User: What surface of the target does the binder cover?

Expert: The target is a thioredoxin family protein from Sphingomonas, possibly one domain of it, and the site spans helices, strands and nearby loops. Every structure and outcome here is computed, not measured in an assay.

User: Here is the target: MRVTNIILAVLAMTASADVQANGFRSFEPSTFATIQQHQSPAIVFVHATWCPICKSQEATIKKLLATPRFKNVSVLTIDFDSQKQLWQKFGATAQSTIIGFHGRRETSRLAYETDPAKIEAVLASTLR

And the starting minibinder, 63 residues long: SEEEIKSKEYKNMVPYDDGNEFYIYRMLLKDGKLTVIDNDDGPELSDEEIEEMTEEVIEELLQ

Folding the sequences together gives this model.
């Protein structure tokens, strides 16, 4: 079995996968813990690829993140279909759920909502 | 203000990793004290851990 060089190639490919300042990244416990240690604003976004409401929410969130007010809000995504045990830990029950945090504190949440003003209100809640 | 903190309840979700599993502890800050509402079937937090977390949460709210 010849696996020695395969590991190096895989690591090089994964090293270029970067979650930049746009804030969208897959939920990881270590990332969430770091955000809490810094008392930083974040949202947890439970989404599904088949979900048109989720697509609308994602577009609105990305637009908001591009503004100076919300550029530092982290977005941690959870896949509704494959990560049920994870989103249940947050008390979510549906895809299209957005939960706002300021550090450890849950500040607001919504589900099944596409109104940009209501989504903005959740992001705004994370700033305080 | 400390008066506002004492008069309100605050939901906190705290990750805990014991080296084998990942847990989300749902905690409630009430009357200036954190209590564990749901430990996600994870280990009990020590009194020292809860006290340290309580101080951090209150400090954050006072900013």
């Amino acid at each position: 079995m010849r696996v020695t060089n395969i590991i190096l190639a895989v690591l090089a490919m994964t090293a270029s996968a970067d979650v930049q300042a746009n804030g969208f990244r897959s939920f990881e416990p270590s990332t969430f813990a770091t955000i809490q240690q810094h008392q930083s604003p974040a949202i947890v976004f439970v989404h599904a690829t088949w979900c048109p409401i989720c697509k609308s929410q994602e577009a609105t969130i990305k637009k908001l993140l591009a503004t100076p007010r919300f550029k530092n809000v982290s977005v941690l995504t959870i896949d509704f279909d494959s990560q049920k045990q994870l989103w249940q830990k947050f008390g979510a029950t549906a895809q299209s759920t957005i939960i706002g945090f300021h550090g450890r504190r849950e500040t607001s949440r919504l589900a099944y909502e596409t109104d940009p003003a209501k989504i903005e209100a959740v992001l705004a809640s994370t700033l305080r | 203000s400390e008066e506002e903190i004492k008069s309100k309840e605050y939901k906190n979700m705290v990750p805990y990793d014991d080296g084998n599993e990942f847990y989300i502890y749902r905690m409630l800050l009430k009357d200036g004290k954190l209590t564990v509402i749901d430990n996600d079937d994870g280990p009990e937090l020590s009194d020292e851990e809860i006290e340290e977390m309580t101080e951090e949460v209150i400090e954050e709210l006072l900013q």

What does the binder touch at the outset?

Expert: It has no reliable predicted placement, so none of its residues has contacts to report. It is the initial reference, the best design so far, which each trial mutates and is compared with.

User: Would the binder bind better or worse after F22Y, in its second strand?

Expert: Worse, by prediction. The added hydroxyl makes the ring more polar, but the placement stays uncertain and no contact explains the loss.

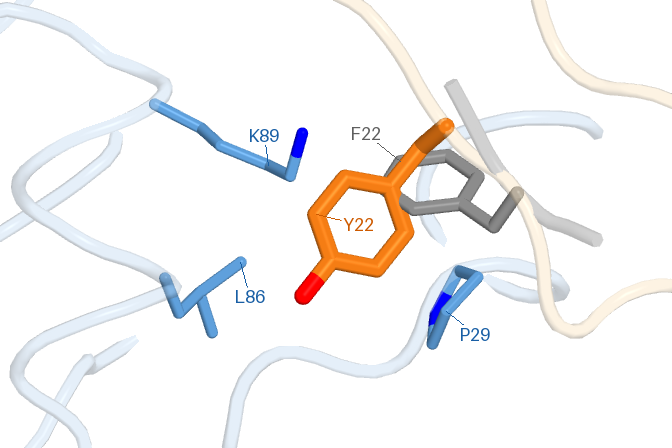
F22Y near target Pro29, Leu86 and Lys89, with the old side chain gray, the new one orange and target residues blue. The close-ups each come from a single predicted structure, whose polar contacts are dashed; only those that persist from model to model count as bonds in the text.

User: Do N12A and M13Y in the first strand, together with F22W, reduce predicted affinity?

Expert: No, they leave it about as is, though a pose emerges. Binder Tyr13 lies against target Phe90, Phe101 and Glu106, hydrogen bonding to Glu106 and, through its backbone, to Gln36 and Arg104. Binder Trp22 meets target Phe27, Leu86, Lys89 and Phe90, while Ala12 only grazes Arg104 and Arg105.

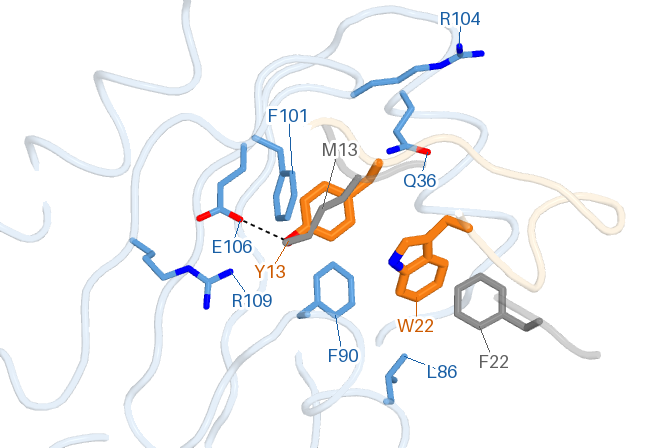
M13Y and F22W with target Gln36, Leu86, Phe90, Phe101, Arg104 and Glu106.

User: Is Y23W, in the second strand, predicted to be the better binder?

Expert: No, it is predicted worse. The larger ring finds no dependable contacts, so the cause is unclear.

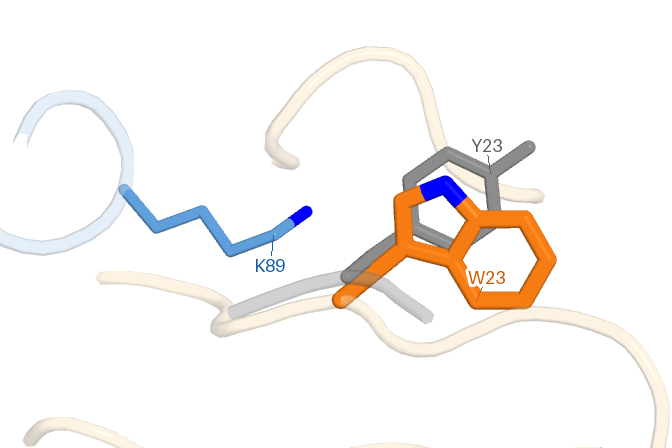
Y23W near target Lys89.

User: What is the expected affinity change for F22W alone?

Expert: None to speak of. Binder Trp22 rests on target Phe27, Pro29, Leu86 and Lys89, with a backbone hydrogen bond to Lys89. This largely nonpolar patch seems to accept a bigger ring without rewarding it.

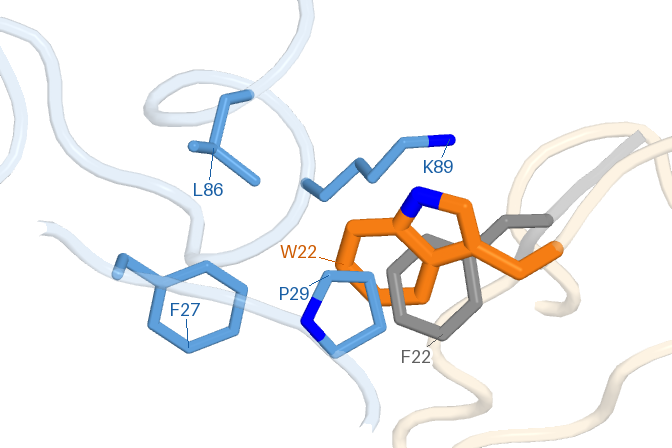
F22W with target Phe27, Pro29, Leu86 and Lys89.

User: Would binding be better or worse with M13I plus E56F and E60A in the second helix?

Expert: Worse, the prediction suggests, and no pose settles. Two negative charges vanish and a flexible side chain becomes branched, but their effects cannot be separated.

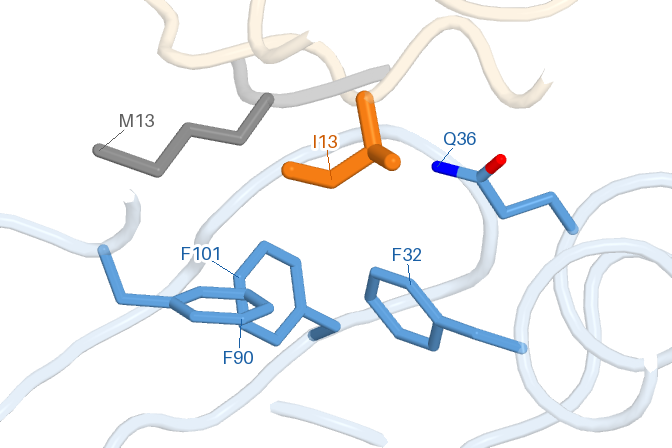
M13I near target Phe32, Gln36, Phe90 and Phe101.

User: Do P15Q and I24D in the strands, with D40Q in a loop, reduce predicted affinity?

Expert: Yes, they reduce it, and the binder remains unplaced. Making two nonpolar strand positions polar may cost packing, though no single mutation can be blamed.

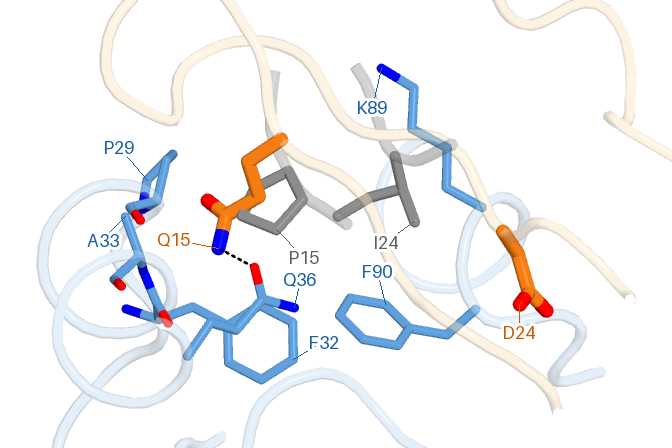
P15Q and I24D near target Pro29, Phe32, Ala33, Gln36, Lys89 and Phe90.

User: Is M13Y alone predicted to be better?

Expert: No, comparable. Binder Tyr13 again nestles against target Phe90, Phe101 and Glu106, with backbone hydrogen bonds to Gln36 and Arg104 and further ones to Glu106 and Arg109. Those polar bonds may only repay the cost of shedding water.

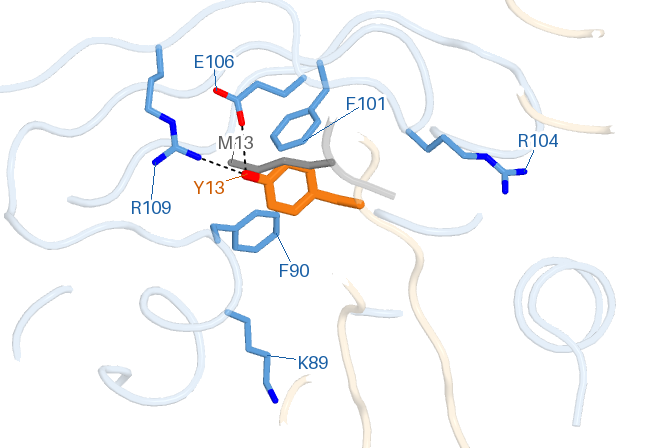
M13Y with target Phe90, Phe101, Arg104, Glu106 and Arg109.

User: What change is expected from F22Y and R26W in the second strand, plus E60N?

Expert: A decrease, with no trustworthy pose. F22Y is unfavorable alone, so this says little about the other mutations.

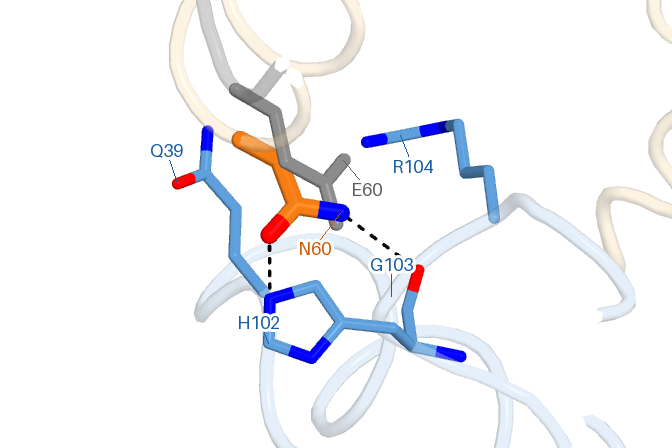
E60N near target Gln39, His102, Gly103 and Arg104.

User: Would the binder do better or worse after D40S?

Expert: Worse, as modelled. The loop loses a negative charge, which could matter near a basic target residue, but this variant has no firm contacts to show it.

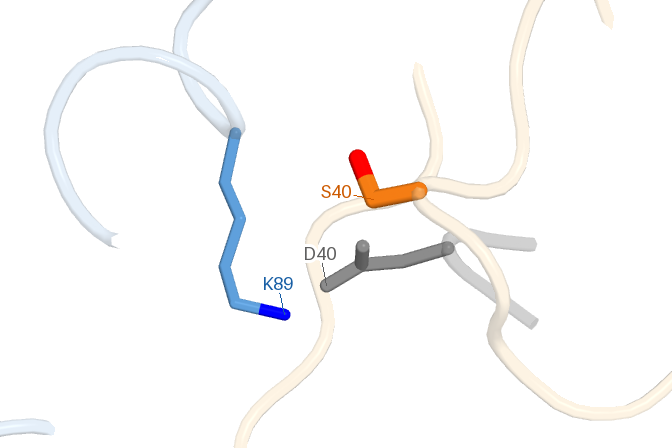
D40S near target Lys89.

User: Do K11P and N12S in the first strand, with F22M, reduce predicted affinity?

Expert: No, it stays about level. The placement is still unresolved, so this is weak evidence that these positions tolerate change.

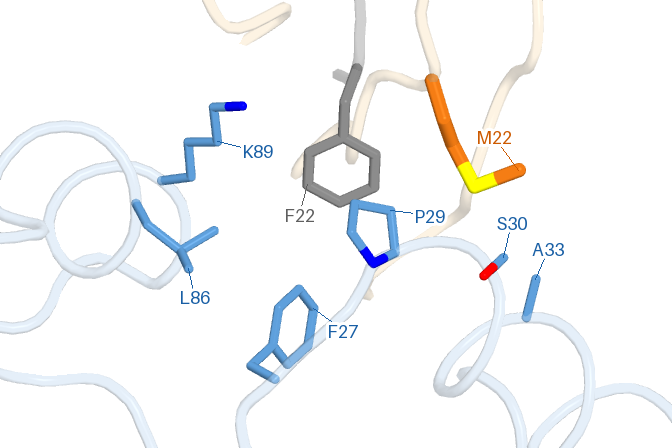
F22M near target Phe27, Pro29, Leu86 and Lys89.

User: Is N12V predicted to be the better binder?

Expert: No, predicted worse. Valine generally suits strands, yet no pose takes hold, and the drop goes unexplained.

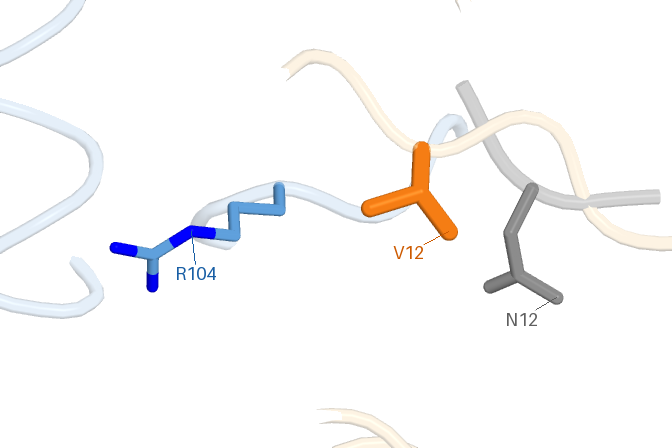
N12V near target Arg104.

User: What is the expected change for V14I, also in the first strand?

Expert: Essentially none. Binder Ile14 leans on target Arg104, but one extra carbon apparently adds little.

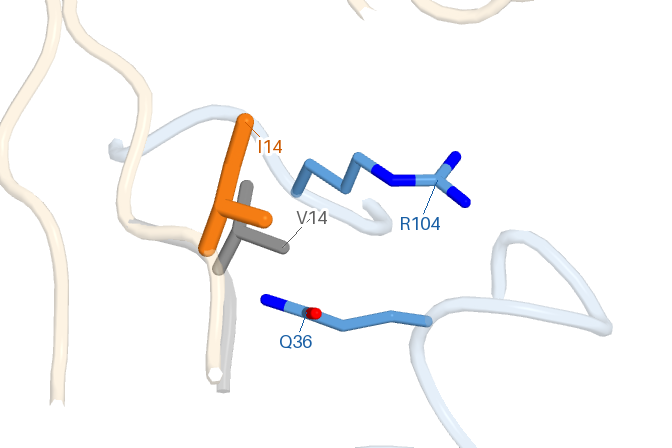
V14I with target Gln36 and Arg104.

User: Better or worse after I24E?

Expert: Worse, in the prediction, with no settled placement. Like the trial containing I24D, it puts an acid where a hydrophobic side chain may be needed.

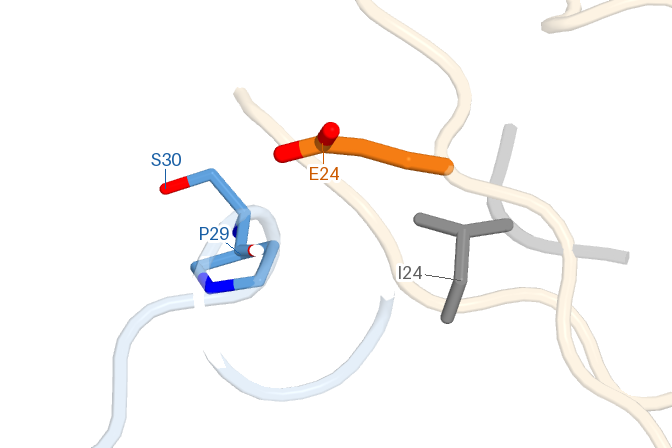
I24E near target Pro29 and Ser30.

User: Does V14E reduce predicted affinity?

Expert: Yes. There are no reliable contacts to interpret, but since isoleucine is tolerated, this position may prefer a branched, nonpolar residue.

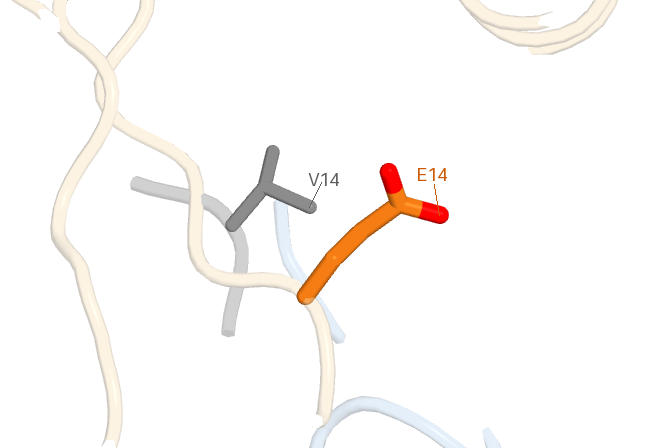
V14E, with no target residue close enough to be drawn.

User: Is K11E predicted to be better?

Expert: No, worse, and the pose stays undefined. Reversing the charge could bring repulsion from an acidic target residue, though that is conjecture.

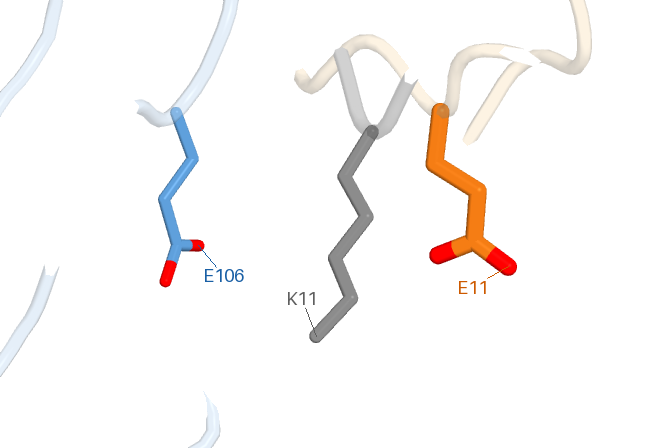
K11E near target Glu106.

User: What change is expected for P15I, in the first strand?

Expert: An increase, and this variant becomes the reference. Binder Ile15 sits against target Pro29, Phe32 and Ala33, a hydrophobic helical patch. Isoleucine probably fills it well, and it also restores the backbone NH that proline lacks, which may steady the strand.

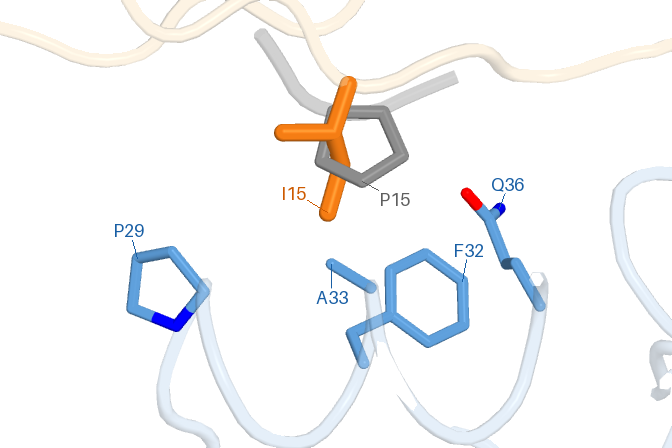
P15I with target Pro29, Phe32, Ala33 and Gln36.

User: Next come K11E, M13Y and I15D. What do the old residues touch?

Expert: Binder Lys11 lies against target Glu106, and their backbones hydrogen bond. Binder Met13 contacts target Phe90 and Phe101, with backbone bonds to Gln36 and Arg104. Binder Ile15 covers the helical patch.

User: Would binding be better or worse?

Expert: Worse, by prediction, and the defined pose is lost. Aspartate on a hydrophobic patch and glutamate beside target Glu106 are both plausible causes, but the trial cannot separate them.

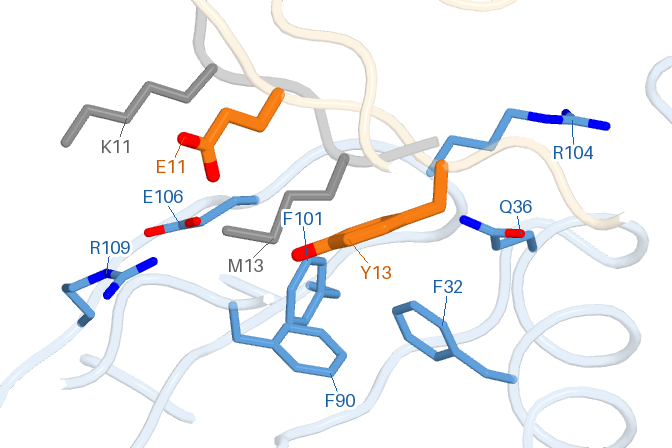
M13Y and K11E near target Gln36, Phe90, Phe101, Arg104 and Glu106.

User: And Y10W, N12Y and D17N, all in the first strand?

Expert: In the reference, binder Tyr10 rests on target Arg105, Asn12 just brushes Arg104 and Arg105, and Asp17 has no consistent contact.

User: Do these mutations reduce predicted affinity?

Expert: No, they raise it greatly, and all are kept. Binder Trp10 stays on target Arg105, Tyr12 presses against both arginines, and Asn17 skims Pro29. Binder Val14 now reaches target Arg104, and Ile15 gains packing and a backbone hydrogen bond with Gln36. Aromatic rings pair well with arginine's long, flat-tipped side chain, a likely reason, though no mutation is isolated.

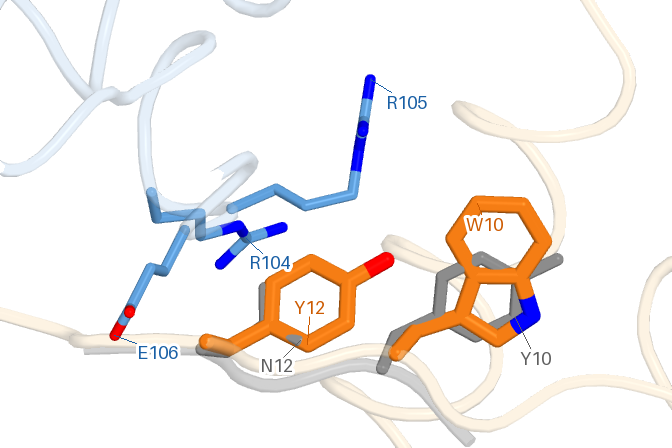
N12Y and Y10W with target Arg104, Arg105 and Glu106.

User: Which design is best overall?

Expert: The one carrying P15I, Y10W, N12Y and D17N, which has a confidently modelled interface and is predicted to bind far better than the start: SEEEIKSKEWKYMVIYNDGNEFYIYRMLLKDGKLTVIDNDDGPELSDEEIEEMTEEVIEELLQ

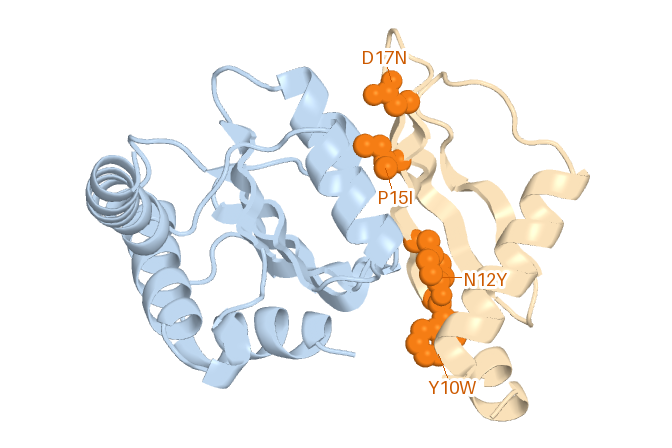
The final complex, with the target pale blue, the binder pale orange and side chains that differ from the start as orange spheres.

User: So what does this target want from a binder?

Expert: The predictions favor a strand whose backbone bonds to target Glu106 and Arg104 through binder Lys11 and Met13, and to Gln36 through Met13 and Ile15. They favor hydrophobic side chains on the nonpolar surface: binder Ile15 on target Pro29, Phe32 and Ala33, Met13 on Phe90 and Phe101, Phe22 on Phe27, Pro29, Leu86 and Lys89, and Ile24 on Phe32, Lys89 and Phe90. Aromatics at binder positions 10 and 12, favored as part of a set, cover target Arg105 and Arg104, helped by Val14 and Leu61.

Acids complete the modelled interface. Binder Asp40 forms a salt bridge with target Lys89, and Glu56 and Glu60 do so with Arg104, which may help explain why every trial removing one fares worse.

The predictions disfavor glutamate at binder positions 11, 14 and 24, proline at 15, valine at 12, tyrosine at 22 and tryptophan at 23, although these comparisons rest on a starting design of uncertain placement. Extra bulk from M13Y, V14I or F22W brings no predicted gain there.